# Designing a nanobody against an HK97-gp10 tail component

The target is the bacteriophage HK97-gp10 tail component from Bacillota.

Target sequence: MELININDLAAALAEELQNYSANAADEIKKAVDIVADEVNQEIKNHITFKQRPGGKYVKAFRLKTSYESKFDKRKTWYVADGQHRLTHLLENGHALCQGGRAGAFPHIKYGEELAQERMEELAREAIEDANRR

Starting nanobody, numbered sequentially along the chain: QVQLVESGGGLVQAGGSLRLSCAASGSSLSPDRMGWYRQAPGKQRDFLAVISIFGRTEYADSVKGRFTISRDNAKNTAYLQMNSLKVEDTAVYYCAAVWGSRSSLDYWGQGTQVTVSS

Co-folded model of the target and the binder:
């Protein structure tokens, strides 16, 4: 099952931030929510393959909070409703039963790249903001 | 391409209220800052309020206590609640947004007219 875990990097930073201020931890938790929505939109923006009528694949995109404490929050992006079986085939391509191969349509990797870069950017902003106080 | 669209402007009596909206589209990212400005005829554009991606706000002295900026990051939308409106508040109101914490490049909407009658 293809999924993106948001905040693996920021979880380590949240524990270090107990020594700085509760405001930094709150802003990092807000950053997780922001980046989760950005990841979902980024993946949608990279859909280049034709979908069946109704768009069931994209409609099966989900975000859930997988962990939350006073100083830490983690969210997971995933594909639900039986549509998760398509993720690997679409992302990486696959062999066809009649011979030949269906091409790859990368979309999830762009969400993973965004999550890494954006979480670092917003966590840095939260730490810098807390230090100015 | 990034686009900012204002709505909610119109005619209102002095002492009344309006709520402006600014929807940002064309990027997967939420704007790092969103703000409101206004321009009366023959005047320069004036800063009113700004809100960061984390919800921190700053206001021009002329509108503190009467105007409240807010945002909904899931909708990429900023709002300006304007209370106790005066005739002097008559202007075209512009939304602005900045993507990237260190970018100086501002994006602007087309503006929405607010007219306050006595």
């Amino acid at each position: 099952m293809e999924l993106i875990n948001i905040n693996d990097l920021a979880a380590a930073l949240a524990e270090e931030l107990q020594n700085y201020s509760a405001n930094a931890a709150d802003e990092i938790k807000k950053a997780v929510d922001i980046v989760a929505d950005e990841v979902n939109q980024e993946i949608k923006n990279h859909i280049t393959f034709k979908q069946r009528p109704g768009g069931k694949y994209v409609k099966a995109f989900r975000l859930k909070t997988s962990y939350e404490s006073k100083f830490d929050k983690r969210k997971t992006w995933y594909v639900a409703d039986g549509q998760h079986r398509l993720t690997h085939l679409l992302e990486n391509g696959h062999a066809l039963c009649q011979g030949g191969r269906a091409g790859a349509f990368p979309h999830i990797k762009y969400g993973e790249e965004l999550a890494q870069e954006r979480m670092e950017e917003l966590a840095r902003e939260a730490i810098e903001d807390a230090n100015r106080r | 391409q990034v686009q900012l669209v204002e709505s909610g402007g119109g005619l209102v009596q002095a002492g009344g209220s309006l709520r402006l909206s600014c929807a940002a589209s064309g990027s997967s990212l939420s704007p790092d800052r969103m703000g409101w400005y206004r321009q009366a005829p023959g005047k320069q554009r004036d800063f009113l309020a700004v809100i960061s991606i984390f919800g921190r706000t700053e206001y021009a002295d002329s509108v503190k206590g009467r105007f409240t900026i807010s945002r909904d990051n899931a909708k990429n939308t900023a709002y300006l609640q304007m209370n106790s409106l005066k005739v002097e508040d008559t202007a075209v109101y512009y939304c602005a947004a900045v993507w990237g914490s260190r970018s100086s490049l501002d994006y602007w909407g087309q503006g929405t007219q607010v007219t306050v009658s006595s």

All structures and binding effects here come from computer predictions, not laboratory measurements.

## CDR1 and CDR3

Are S28T and S30T, both in the binder's CDR1, predicted to strengthen or weaken binding? Neither: predicted binding stays about the same. T28 keeps serine's hydrogen bonds to target E42 and N45 and its contact with Q41, while also reaching E38. T30 retains the backbone hydrogen bonds to target E38 and R118 and adds another bond to E38. These extras bring no clear benefit, so the starting design remains the parent sequence.

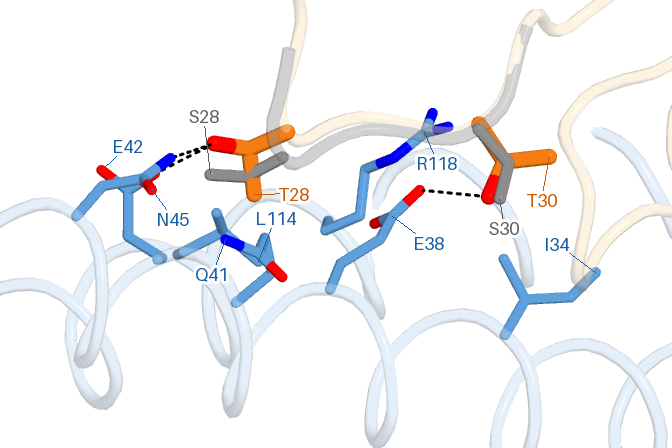
S28T and S30T near target E38, E42, N45 and R118, with old side chains gray, new ones orange and target residues blue. The close-ups each come from a single predicted structure, whose polar contacts are dashed; the text goes by what most predictions agree on, which may be fewer bonds.

If S28D goes into the binder, is the modelled complex more or less stable? About equally stable. Aspartate keeps the hydrogen bond to target N45 but loses Q41 and the similarly charged E42. Elsewhere, binder R33 forms a salt bridge with target E125, and binder G100 bonds to target E121 through its backbone, perhaps compensating. The change is not kept.

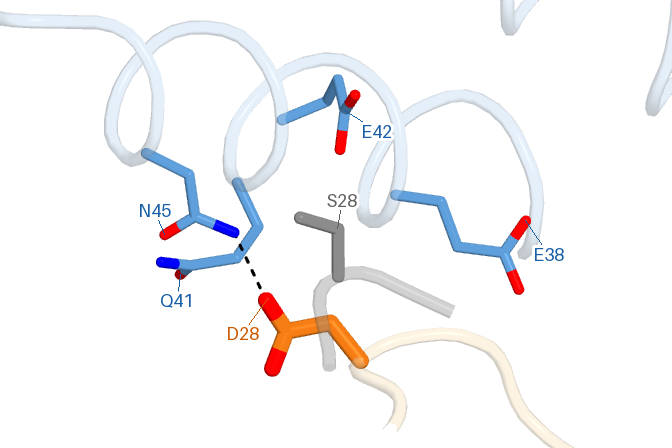
S28D beside target Q41, E42 and N45.

What would you expect from W99Y and S101P in CDR3? Expect stronger binding, probably. The contacts offer little explanation: neither residue at 99 engages the target consistently, and P101 only grazes target E121, giving up serine's backbone hydrogen bond there and its contact with E125. Proline might stiffen the loop, and binder D32 no longer sits near the repelling E121, but neither change can be credited alone. Both enter the parent sequence.

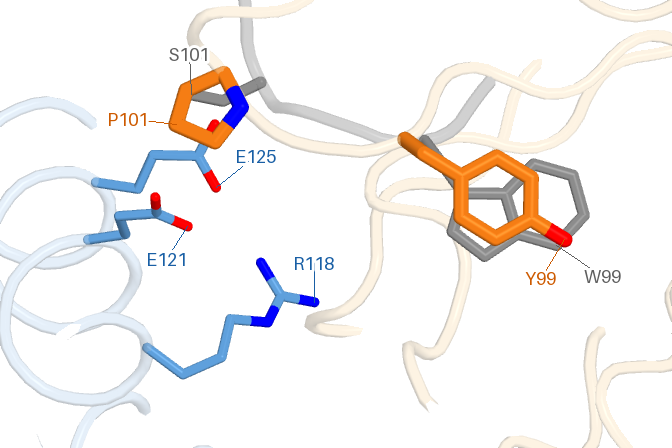
S101P and W99Y, with target R118, E121 and E125.

## CDR2 and the neighbouring loops

Is a candidate with F54Y and R56Y, in CDR2, predicted to bind more or less strongly? Far less strongly, and it cannot be placed reliably on the target. In the parent sequence, F54 nestles among target E27, L122, E125 and A126, while R56 forms salt bridges with E27 and D129. Tyrosine might crowd the first site with its hydroxyl and cannot supply a positive charge at the second. Both changes are dropped.

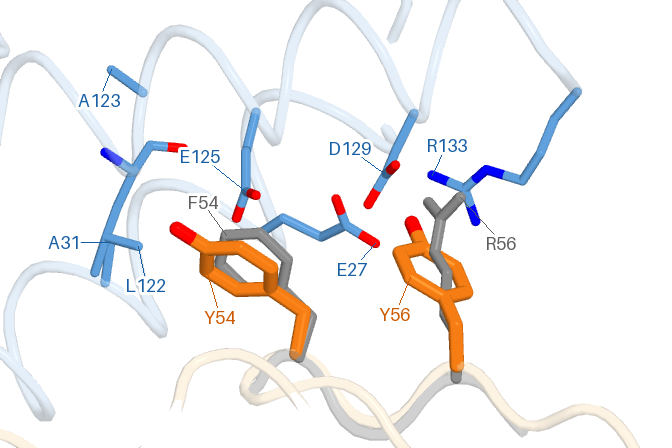
F54Y and R56Y overlaid on the parent's pose, with target E27, L122, E125 and D129.

With S28T alone in CDR1, does the predicted complex gain or lose stability? It loses stability. As before, threonine preserves serine's contacts and adds one with target E38, so the contacts do not account for the decline. S28 stays.

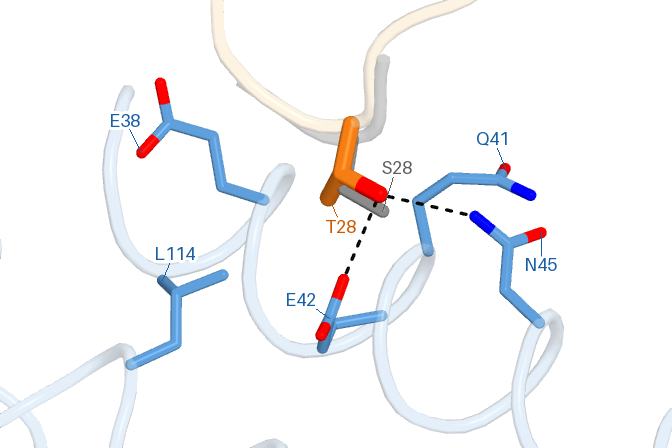
S28T beside target E38, Q41, E42 and N45.

What should happen when R56Y is paired with G100N in CDR3? Binding is likely to weaken. Y56 has no lasting hold on the target, so the salt bridges to E27 and D129 disappear, and N100 is as uninvolved as the glycine it replaces. Binder N73 picks up target I34, but binder S30 and D32 both lose their bonds to target R118. Losing arginine's charge is a plausible cause, though G100N may contribute. Neither is kept.

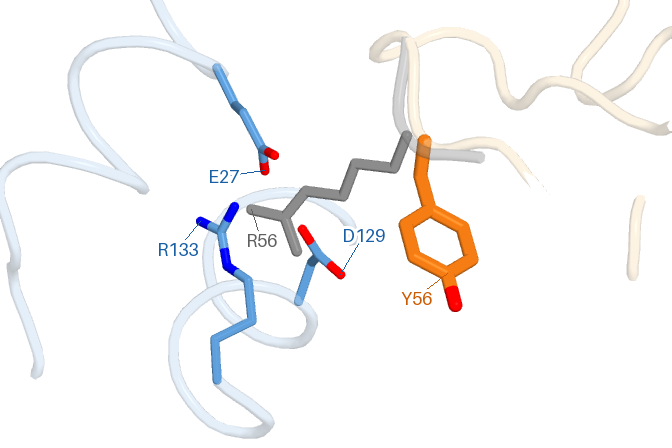
R56Y with target E27, D129 and R133.

Does the model predict that D32L in CDR1 strengthens or weakens binding? It weakens it greatly, leaving the binder's position uncertain. D32 forms a salt bridge with target R118 while lying near the negatively charged E125. Leucine would remove that repulsion but also the bridge, and the result suggests the bridge matters much more. D32 stays.

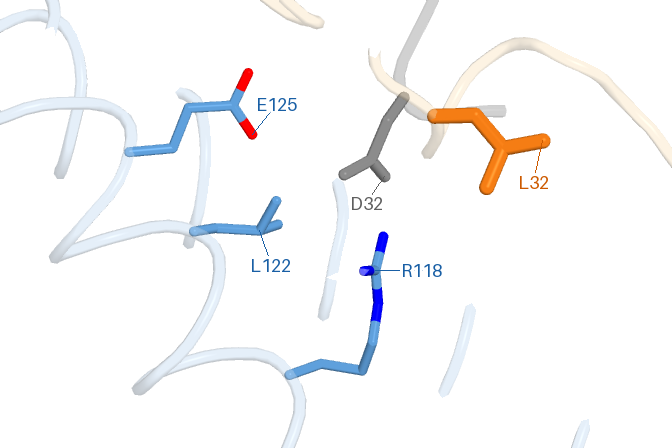
D32L among target R118, L122 and E125.

If S28D is combined with I53P in CDR2, is the computed complex more or less stable? Much less stable, with no dependable binding arrangement. In the parent sequence, S28 hydrogen-bonds to target E42 and N45, and I53 makes hydrophobic contact with target I34 and L122. Since S28D was tolerated in the starting design, suspicion falls on proline, which is shorter than isoleucine and constrains the backbone. Both are discarded.

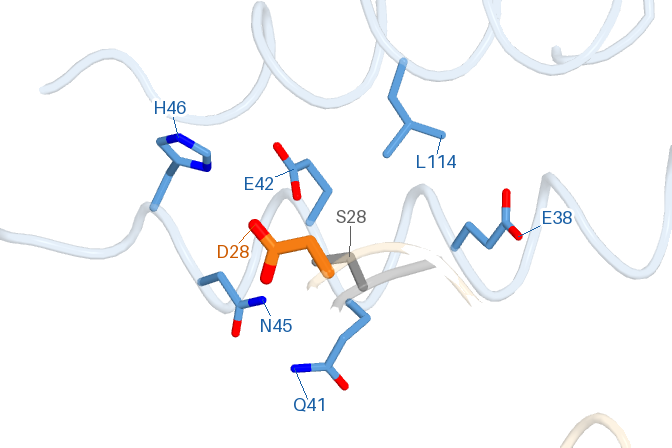
S28D overlaid on the parent's pose, near target Q41, E42 and N45.

## Around target E38, R118 and E121

What would you expect if L29V were applied to CDR1? Expect roughly unchanged binding. Leucine rests against target E38, L114 and R118, whereas the shorter valine reaches E38 and R118 but misses L114. That contact seems dispensable, but with nothing gained, L29 remains.

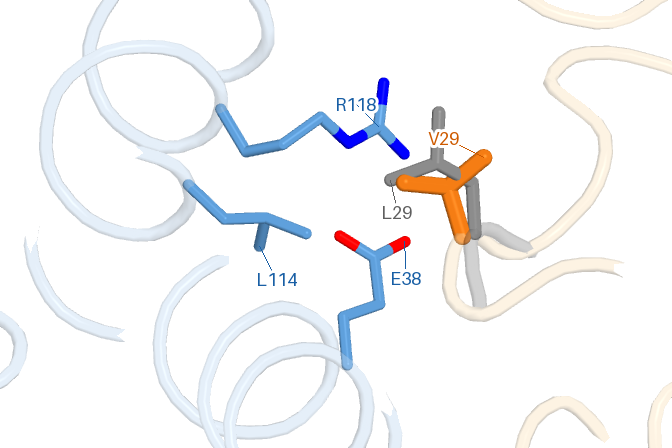
L29V facing target E38, L114 and R118.

Are S28T and S30G together predicted to help or hurt binding? They hurt it. T28 again adds a contact with target E38, and G30 keeps the backbone hydrogen bonds to target E38 and R118, which need no side chain. Binder D32 also comes near the like charge of target E121. Because S28T was unfavorable by itself, glycine cannot be singled out. The parent sequence stands.

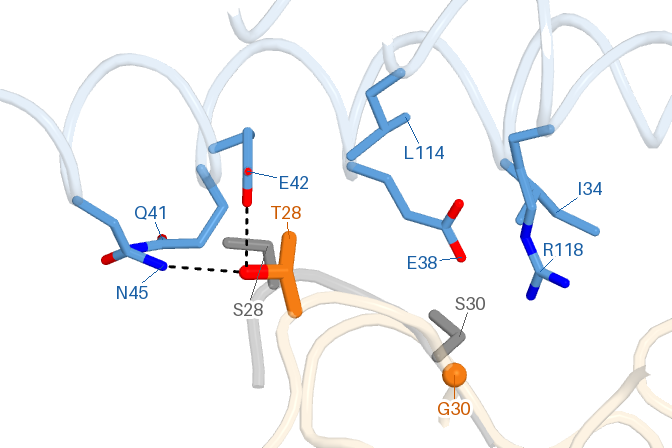
S28T and S30G near target E38, E42, N45 and R118.

With E58D in CDR2 and the reversion P101S in CDR3, is the modelled complex more or less stable? About equally stable. Position 58 stays out of the interface with either acid, while S101 recovers the backbone hydrogen bond to target E121 that proline, lacking an amide hydrogen, cannot donate. This casts doubt on proline as the source of the earlier gain, although E58D muddies the comparison. Neither is adopted.

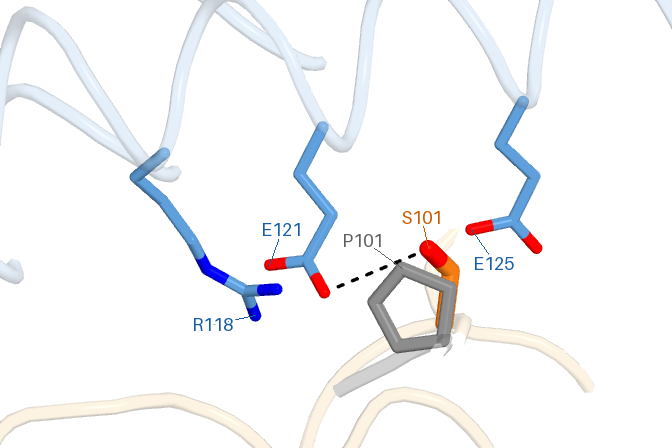
P101S with target R118, E121 and E125.

What would you expect from S30Y in CDR1? Stronger binding is the prediction. The backbone hydrogen bonds to target E38 and R118 persist, and the larger side chain now lies against target I34 and D37, hydrogen-bonding to D37. Tyrosine appears well matched to this patch of helix, offering a ring for the hydrophobic isoleucine and a hydroxyl for the acid. S30Y joins the parent sequence.

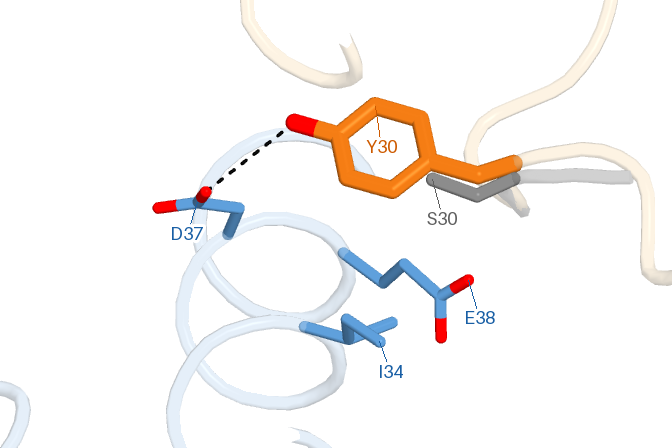
S30Y beside target I34, D37 and E38.

Are P101L and R102G in CDR3 predicted to strengthen or weaken binding? They strengthen it. Where proline leaned on target E121, leucine makes a backbone hydrogen bond to it and settles against E117 and R118, probably along the nonpolar stretches of their side chains. The gain comes despite binder D32 moving near E121. Position 102 holds no persistent contact either way, but glycine could alter the loop's shape, so the credit belongs to the pair. Both are carried forward.

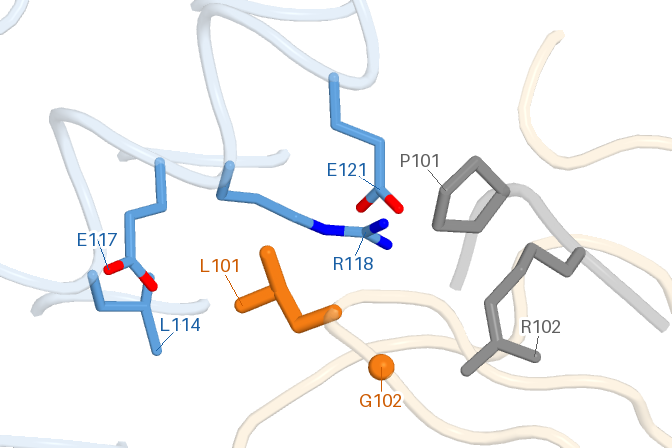
P101L and R102G near target E117, R118 and E121, with the earlier binder overlaid on the new pose.

## Around target L122 and E125

If I53P goes into CDR2 by itself, is the predicted complex more or less stable? Far less stable. Proline only brushes target I34 and L122, the hydrophobic pair that isoleucine covered. The disruption spreads: binder Y30 loses its backbone bond to target R118, and binder L101 pulls away from target E117 and R118. I53 thus seems to help seat the other loops, and it stays.

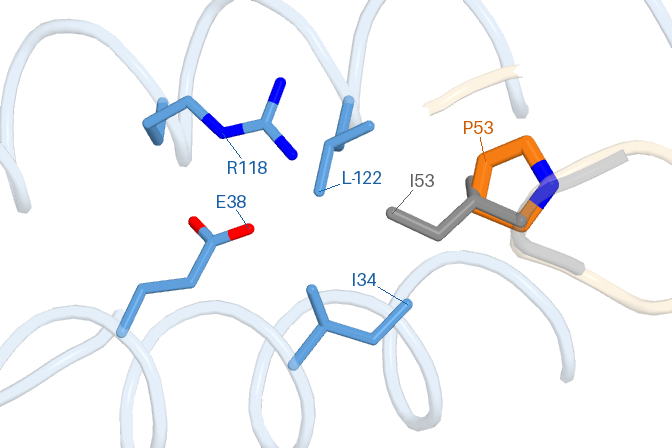
I53P with target I34, R118 and L122.

What would you expect from R33S in CDR1? Expect much weaker binding, with no convincing placement on the target. R33 makes only a glancing contact with target E125, too little to explain so large an effect. Its positive charge may offset the nearby acids, or its long side chain may support the binder's loops. R33 is retained.

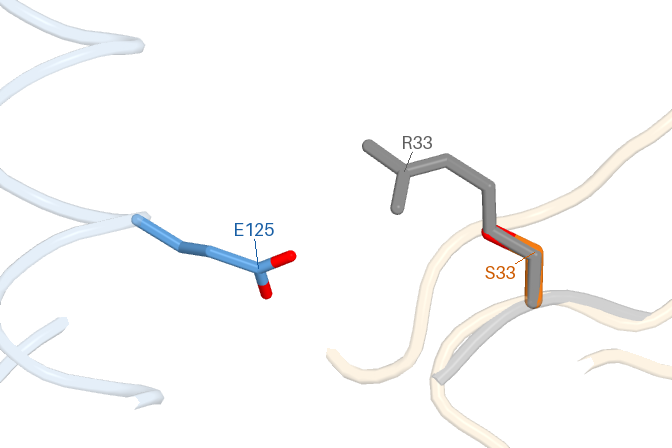
R33S overlaid on the parent's pose, near target E125.

## The whole interface

The best design carries S30Y, W99Y, P101L and R102G. It is predicted to bind far better than the starting nanobody, and its interface is modelled with confidence.

Final sequence: QVQLVESGGGLVQAGGSLRLSCAASGSSLYPDRMGWYRQAPGKQRDFLAVISIFGRTEYADSVKGRFTISRDNAKNTAYLQMNSLKVEDTAVYYCAAVYGLGSSLDYWGQGTQVTVSS

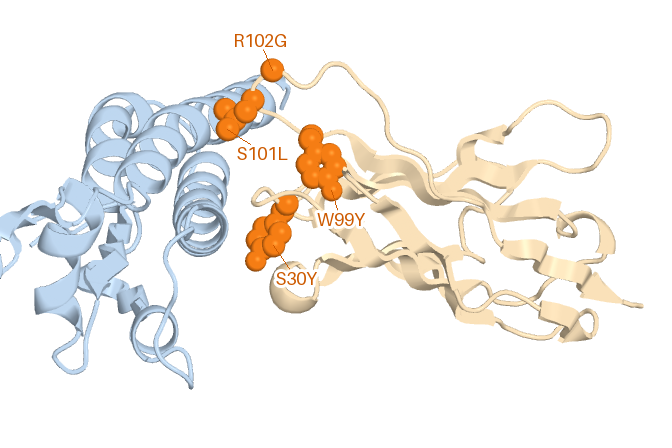
The final complex, with the target pale blue, the binder pale orange and side chains that differ from the start as orange spheres.

On this helical, largely acidic surface, the predictions favor hydrophobic contacts flanked by complementary charges. In CDR2, binder I53 covers target I34 and L122, F54 fits beside target A31, L122 and A126, and the positive R56 pairs with target E27 and lies against D129.

In CDR1, they favor a small serine at 28 for target E42 and N45, leucine or valine at 29, and tyrosine at 30 to reach target I34 and D37. Position 32 wants an acid for target R118, and 33 should keep its arginine. In CDR3, leucine at 101 rests against target E117 and R118 and bonds to E121, in a loop that also carries Y99 and G102.

The predictions argue against proline at 53, leucine at 32, serine at 33 and, more mildly, threonine at 28. Tyrosine at 56 also looks unfavorable, though it was tried only alongside other changes, including F54Y.